The binder covered a largely hydrophobic patch on large ribosomal subunit protein uL23, from unclassified Candidatus Melainabacteria. This surface brought together helix, strand and loop, with exposed backbone and a few charged side chains among the greasy ones.

Target sequence, possibly a single domain of the protein: MAKNISDIIIKPLITEKSTALSQFNKYTFEVAKDASKSAIKNAFEVIFPDRKIKGIQTIKIKGHRRRTKAGYKLPIDSKKAVLTIEGPRIEYFPEVS

Starting design, a 79-residue minibinder: PSREAVRRILRLLAERMRRRLGPYWREFRREFERAIREGVSAREAIRFLRRVARRVRRIAPVASAYVDMQIRMAEEALQ

Predicted starting complex, target first:
């Protein structure tokens, strides 16, 4: 009945910008294109029940039709969410040295 | 990534899963210890972690969202 949690919050987006934002407890995730802020909040609370969400910003990313060597790909819209949290930092994996 | 780097990532993941799974960690502990001790390639680690994710969904479904997220982060670090 309810959507799978991994279908709502897909993966963290780890870039120089998102890494810099994590210093201010702001974390960036790719989310389902049709996910509401409330759906994202509920999913995040299941994944990380010991963090408090202070804010959610969503950013719609429009997909473009792409031509590949194997043919034509359908446009893939996506959405990202920047979550401001309180509580323990979300640990990602360090770069391998 | 080197096998040592893979080992480090598996150690971190094992500790996070131990905390989240509580008593259910017992079902996964030997597999993680073997993979860490023997040292595996990044490709082998990704295959292992995907099997772990499937088992967590069966054995401890309340933790599956967390484990899936952790495995996706680990896979990104391993690539």
């Amino acid at each position: 009945m309810a959507k799978n949690i991994s279908d709502i919050i897909i993966k963290p987006l780890i870039t120089e910008k998102s890494t810099a934002l994590s210093q201010f407890n702001k974390y960036t995730f790719e989310v389902a294109k049709d996910a509401s802020k409330s759906a994202i909040k509920n999913a995040f609370e299941v994944i990380f029940p010991d963090r408090k969400i202070k804010g959610i910003q969503t950013i719609k990313i429009k997909g473009h039709r792409r031509r590949t060597k194997a043919g034509y790909k359908l446009p893939i819209d996506s959405k990202k969410a920047v979550l401001t949290i309180e509580g323990p930092r979300i640990e990602y994996f360090p770069e391998v040295s | 990534p080197s096998r040592e780097a893979v080992r480090r990532i598996l150690r971190l993941l094992a500790e996070r899963m131990r905390r989240r799974l509580g008593p259910y960690w017992r079902e996964f502990r030997r597999e993680f210890e073997r993979a860490i001790r023997e040292g595996v390639s990044a490709r082998e680690a990704i295959r292992f972690l995907r099997r772990v994710a499937r088992r967590v969904r069966r054995i401890a479904p309340v933790a599956s969202a967390y484990v899936d997220m952790q495995i996706r982060m680990a896979e990104e670090a391993l690539q």

The binder's first helix lay along the target's Glu91 to Val96, while its fourth reached Ile5 to Pro12, Ile47 and Phe48. Both touched the target's Phe93. Each candidate was made from the best design so far, called the template, and compared with it. Every structure and binding outcome here came from prediction, and nothing was measured.

## Arginine 72 to glutamate

The binder's Arg72, in the fourth helix, rested against the target's Ser6 and Ile10 and hydrogen-bonded to the Ile10 backbone. With glutamate there, predicted affinity was about the same, and the template stayed. Glu72 touched the target's Lys11 instead, which may have offset the lost contacts.

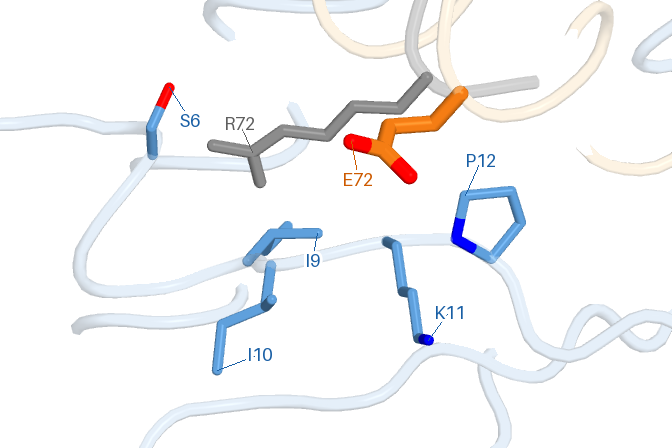
Arginine 72 to glutamate near the target's Ser6, Ile10 and Lys11, with the old side chain gray, the new one orange and target residues blue. The close-ups each come from a single predicted structure, whose polar contacts are dashed; the text follows the consensus of the predictions, so the two can differ.

## Arginine 72 to threonine

The next candidate exchanged the same arginine, with its bond to the target's Ile10 backbone, for a small polar residue. Again the score was essentially level, and the template was kept. Thr72 leaned on the target's Lys11, and the binder's Met69 lost touch with the target's Ile9. Arginine seemed dispensable in this template.

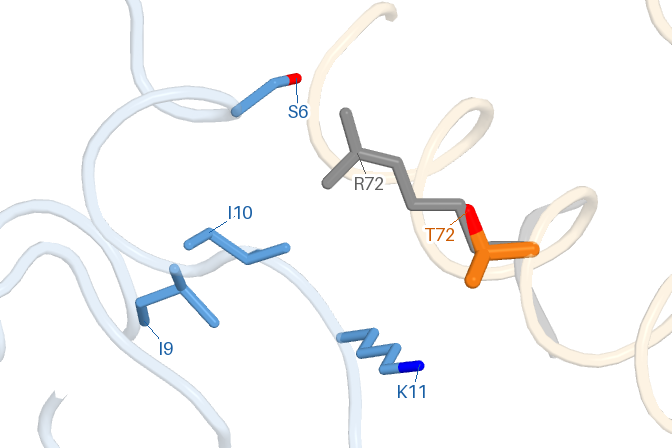
Arginine 72 to threonine, with the target's Ser6, Ile9, Ile10 and Lys11.

## Arginine 20 to leucine

In the first helix, the binder's Arg20 donated a hydrogen bond to the backbone of the target's Ile47. Leucine gave lower predicted affinity and was dropped. The candidate could not be placed reliably on the target, perhaps because a hydrocarbon side chain has nothing to offer a backbone carbonyl.

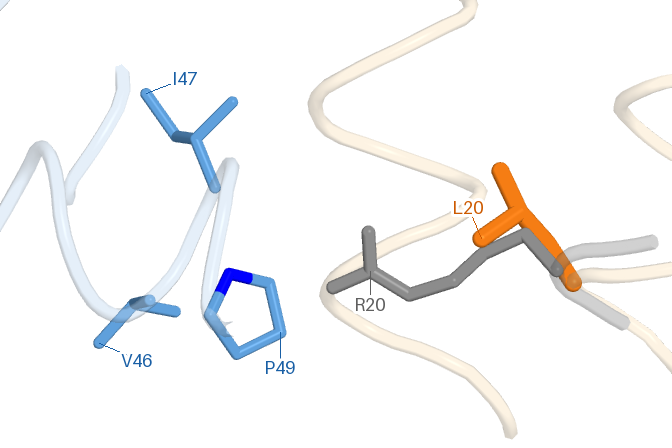
Arginine 20 to leucine, overlaid on the earlier pose beside the target's Val46, Ile47 and Pro49.

## Glutamate 76 to aspartate

The binder's Glu76 formed a salt bridge with the target's Lys11. Shortening it to aspartate proved superior by the score, and this candidate became the template. Asp76 kept the bridge and also nestled against the lysine. Elsewhere, the binder's Asp68 gained a hydrogen bond to the target's Ser6, and its Met69 met the target's Phe48. The shorter acid may have let the fourth helix settle more snugly.

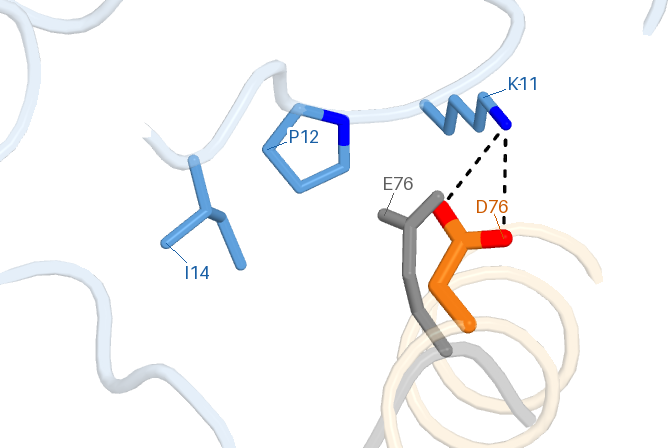
Glutamate 76 to aspartate, with the target's Lys11, Pro12 and Ile14.

## Proline 1 to isoleucine

At the binder's N-terminus, Pro1 lay against the target's Val96. Predicted affinity was lower with isoleucine, so proline stayed. Ile1 made the same contact, while the binder's distant Asp76 lost its packing on the target's Lys11. These contacts offered no clear explanation.

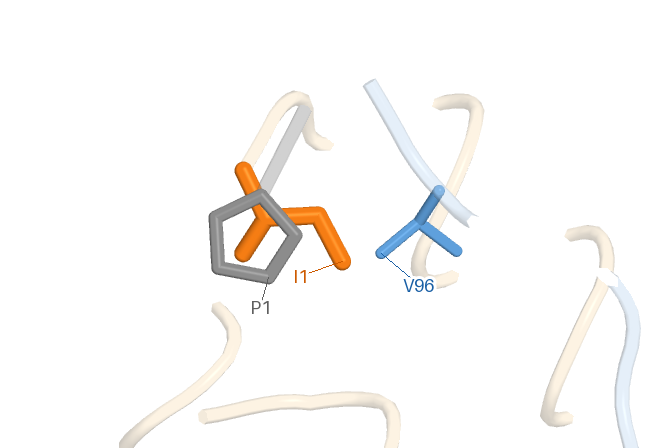
Proline 1 to isoleucine beside the target's Val96.

## Arginine 37 to glutamate and methionine 69 to leucine

The binder's Arg37, in the second helix, had no lasting contact with the target, whereas its Met69 spread across the target's Ile9, Pro12, Phe29, Ile47 and Phe48. The pair gave higher predicted affinity, and both mutations entered the template.

Glu37 also stayed clear of the target, and Leu69 touched only the target's Ile47 and Phe48. The binder's Arg72 gained a hydrogen bond to the target's Ile9 backbone, though its Asp76 stopped packing against Lys11. Leucine is less flexible than methionine and suits a helix, which may have helped, but neither mutation was tested alone.

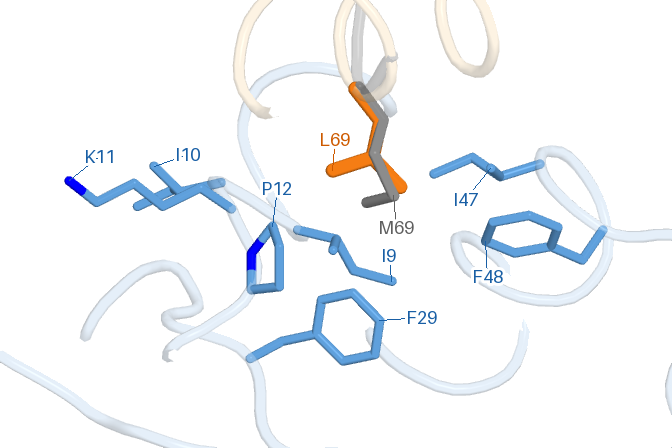
Methionine 69 to leucine among the target's Ile9, Pro12, Phe29, Ile47 and Phe48.

## Arginine 20 to tryptophan

A large aromatic residue replaced the binder's Arg20, which still bonded to the target's Ile47 backbone. This candidate was far inferior by the score and was discarded. As with leucine, no dependable binding pose emerged. Tryptophan can donate a hydrogen bond, but its rigid ring probably could not match arginine's reach.

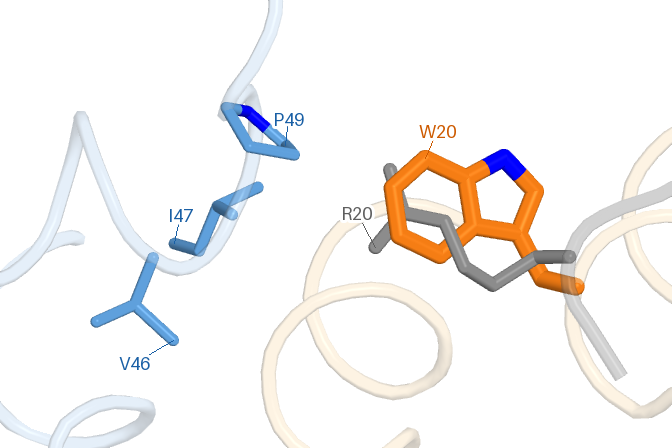
Arginine 20 to tryptophan, with the target's Val46, Ile47 and Pro49.

## Glutamine 70 to arginine and alanine 74 to serine

The binder's Gln70 only grazed the target's Phe93, while its Ala74 sat against that ring. Together the mutations gave much lower predicted affinity, and neither was kept.

Arg70 found a hydrogen bond to the target's Glu91 backbone, but Ser74 hardly reached Phe93. The binder's Pro1 and Ala5 also let go of the target's Val96, and its Leu12 left Phe93. More polar surroundings may have unsettled the ring, although the blame could not be divided between the mutations.

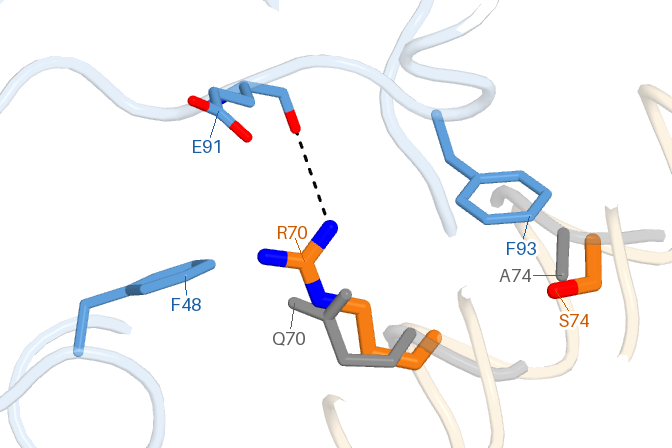
Glutamine 70 to arginine and alanine 74 to serine, with the target's Phe48, Glu91 and Phe93.

## Leucine 69 to tyrosine

The binder's Leu69 fitted against the target's Ile47 and Phe48. Predicted affinity was far lower with tyrosine, and leucine remained. Tyr69 touched the same residues, and the binder's Arg19 gained a salt bridge to the target's Glu91. However, the binder's Asp68 and Arg72 lost their hydrogen bonds to the target's Ser6, and its Asp76 lost the bridge to Lys11. The bulky ring probably displaced the fourth helix.

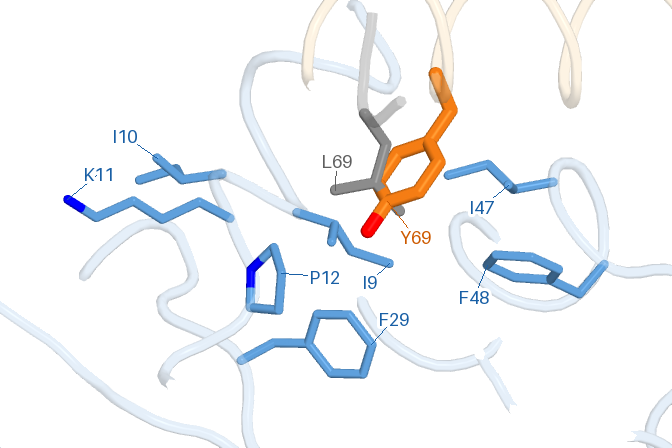
Leucine 69 to tyrosine among the target's Ile9, Pro12, Phe29, Ile47 and Phe48.

## Alanine 74 to isoleucine

The binder's Ala74 offered just a methyl group to the target's Phe93. Isoleucine brought higher predicted affinity and was carried into the template. Ile74 packed on the same ring, now joined by the binder's Gln70, and the larger hydrophobic side chain likely covered it better. Meanwhile, the binder's Arg20 gave up its bond to the target's Ile47 backbone and came to rest on Pro49.

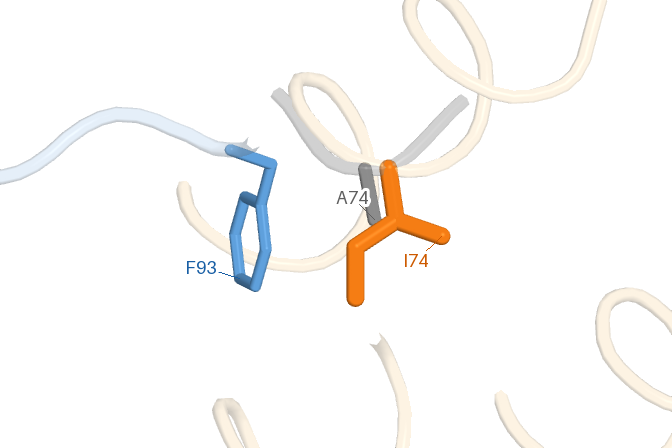
Alanine 74 to isoleucine beside the target's Phe93.

## Arginine 8 to glutamine and arginine 16 to asparagine

The binder's Arg8 had no regular partner on the target. Its Arg16 hydrogen-bonded to the backbone of the target's Glu91 and Tyr92 and lay against Glu91 and Phe93. By the score, the double mutant was greatly inferior, and it was set aside. Its position on the target was uncertain. Asparagine was probably too short to replace Arg16, though a contribution from position 8 could not be excluded.

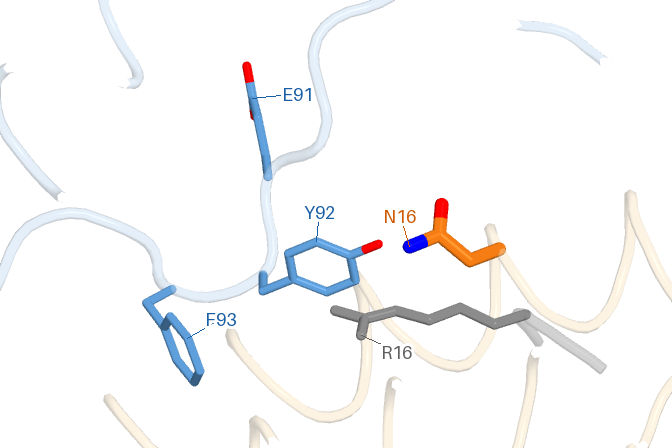
Arginine 16 to asparagine, with the target's Glu91, Tyr92 and Phe93.

## Alanine 65 to leucine and glutamine 70 to phenylalanine

The binder's Ala65 was tucked against the target's Ile5 and Ile47, and its Gln70 against Phe93. Making both larger and more hydrophobic left predicted affinity much lower, so the template stood. No convincing complex was modelled. Crowding at either site was plausible, but this candidate could not show which.

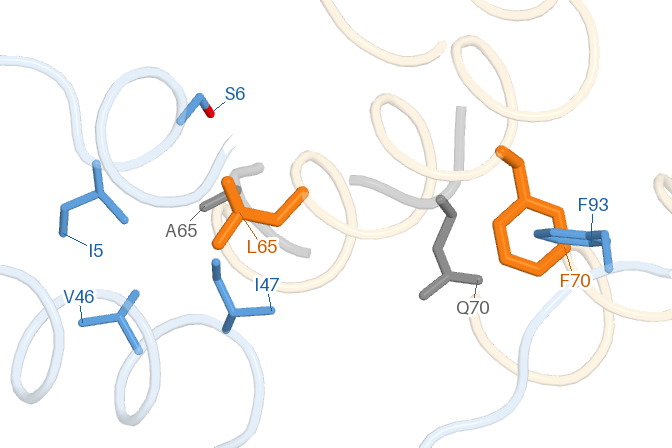
Alanine 65 to leucine and glutamine 70 to phenylalanine, overlaid on the earlier pose with the target's Ile5, Ser6, Val46, Ile47 and Phe93.

## Arginine 20 to glutamate and alanine 65 to leucine

By now the binder's Arg20 bonded to the target's Val46 backbone and touched Pro49, while its Ala65 still met Ile5 and Ile47. This combination was far inferior by the score and went no further. It too lacked a trustworthy pose. Glutamate cannot donate a hydrogen bond to a carbonyl, which may have compounded any crowding from leucine.

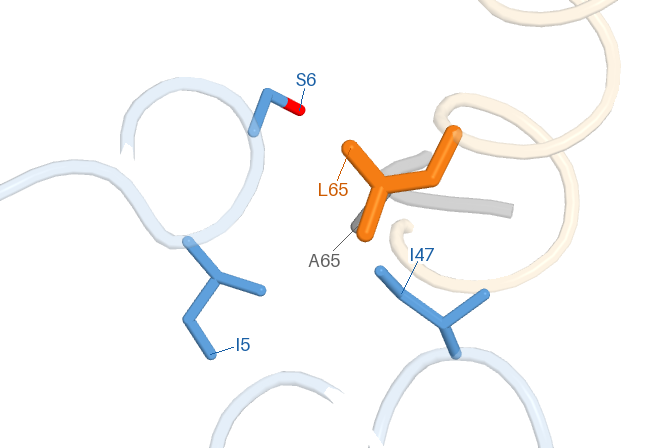
Alanine 65 to leucine, overlaid on the earlier pose near the target's Ile5, Ser6 and Ile47.

## Aspartate 76 to leucine

Here leucine replaced the binder's Asp76, the salt-bridge partner of the target's Lys11. Predicted affinity hardly moved, and aspartate was retained. Leu76 lay against the target's Lys11 and Pro12, and the binder's Ala77 gained a backbone-to-backbone hydrogen bond with the target's Val96. These contacts apparently made up for the missing charge pair.

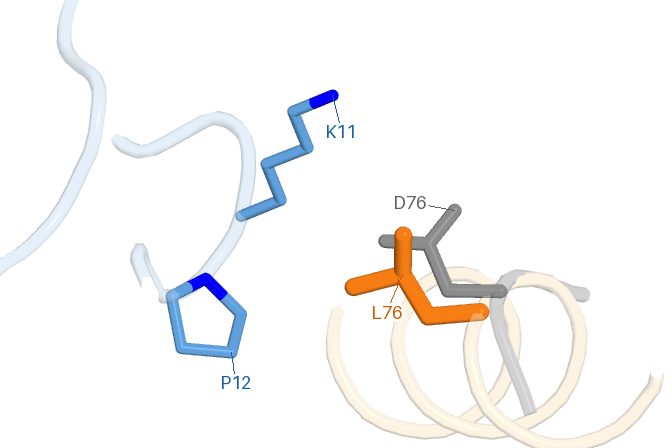
Aspartate 76 to leucine, with the target's Lys11 and Pro12.

## Alanine 65 to leucine

This time the binder's Ala65, next to the target's Ile5 and Ile47, was changed alone. The candidate was inferior by the score and was not adopted.

Leu65 added contacts with the target's Ser6 and Val46, and the binder's Arg20 regained the target's Ile47 backbone. Yet the binder's Asp68 and Arg72 both lost hydrogen bonds to Ser6, suggesting that leucine wedged the surfaces apart there. The loss was smaller than in either double mutant containing Leu65, so Phe70 and Glu20 had probably each added harm.

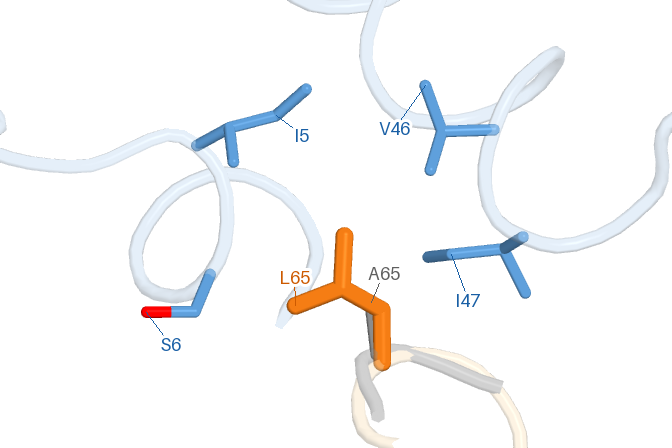
Alanine 65 to leucine among the target's Ile5, Ser6, Val46 and Ile47.

## Arginine 72 to isoleucine

In the current template, the binder's Arg72 hydrogen-bonded to the backbone of the target's Ser6, Ile9 and Ile10 and leaned on Ile10. Isoleucine gave lower predicted affinity, so arginine stayed. Ile72 touched only the target's Lys11, while the binder's Asp76 lost its bridge to that lysine and its Asp68 no longer packed on Ser6. Arginine had gained backbone partners since glutamate and threonine were tolerated, which may have made it harder to replace.

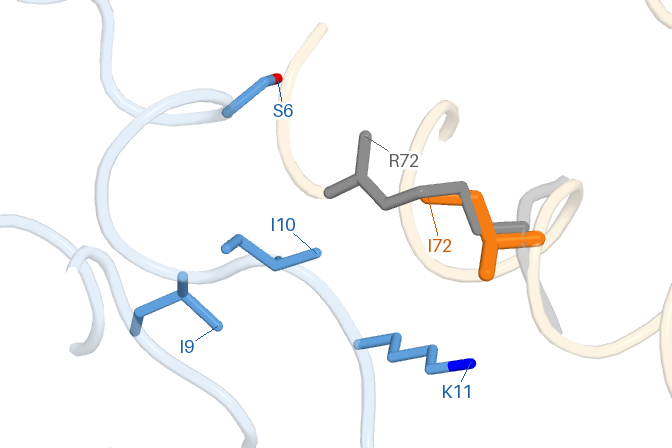
Arginine 72 to isoleucine, with the target's Ser6, Ile9, Ile10 and Lys11.

## Methionine 73 to valine and aspartate 76 to tryptophan

The binder's Met73 nestled among the target's Pro12, Tyr92 and Phe93, and its Asp76 paired with Lys11. Predicted affinity was much lower for this candidate, which was rejected. The model found no secure placement for it. Short, branched valine may have left a gap just as tryptophan removed the salt bridge.

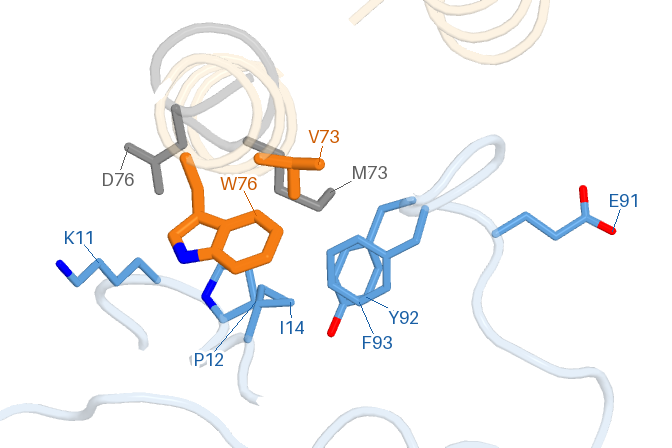
Methionine 73 to valine and aspartate 76 to tryptophan, with the target's Lys11, Pro12, Tyr92 and Phe93.

## Aspartate 76 to tryptophan

Tryptophan was then tried alone in place of the binder's Asp76 and its bridge to the target's Lys11. The result was inferior by the score, though less so than with Val73, and the template held. Trp76 rested on Lys11, and the binder's Ala77 formed a backbone hydrogen bond to the target's Val96. Unlike leucine, tryptophan did not pack on the target's Pro12, so it perhaps compensated less well. The comparison also suggested that losing Met73 had been costly.

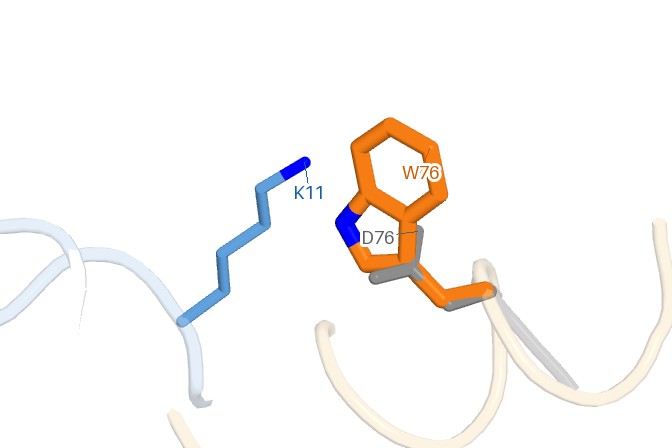
Aspartate 76 to tryptophan beside the target's Lys11.

## What the target wanted

The best design carried arginine 37 to glutamate, methionine 69 to leucine, alanine 74 to isoleucine and glutamate 76 to aspartate. Its predicted affinity was far higher than the starting design's, and its interface was modelled with confidence.

Final sequence: PSREAVRRILRLLAERMRRRLGPYWREFRREFERAIEEGVSAREAIRFLRRVARRVRRIAPVASAYVDLQIRMIEDALQ

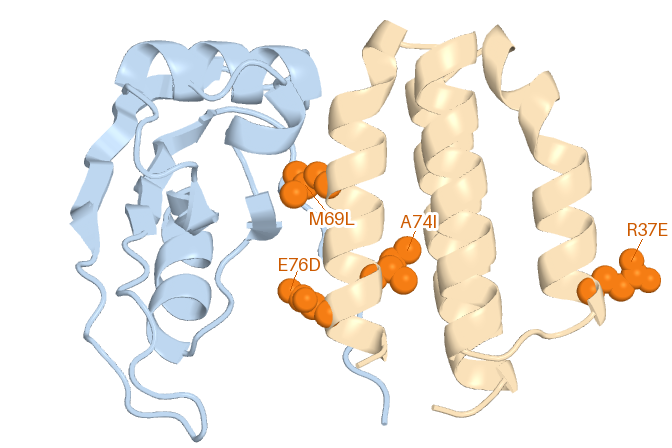
The final complex, with the target pale blue, the binder pale orange and side chains that differ from the start as orange spheres.

The predictions favored a hydrophobic enclosure for the target's Phe93, built from the binder's Ile9, Leu12, Leu13, Met73 and Ile74, with Gln70 alongside. Position 74 gained from a larger aliphatic residue, while position 73 seemed to need methionine's length. Near the target's Ile5, Ile47 and Phe48, they favored modest size: alanine at binder position 65 and leucine at 69.

Around this core, the predictions favored long hydrogen-bond donors that could reach the target's backbone. Arginine filled that role at binder position 20, at 72 in the later template, and probably at 16. The binder's Asp68 held the target's Ser6, and aspartate at 76 suited the target's Lys11, although leucine did about as well.

The mutations to avoid, by these predictions, were those that removed the backbone-binding arginines or put bulky groups at binder positions 65, 69 and 76. Making positions 70 and 74 more polar together was also disfavored. Extra bulk paid off beside the target's Phe93 at position 74, but at 65 and 69 it came at the expense of neighboring polar bonds.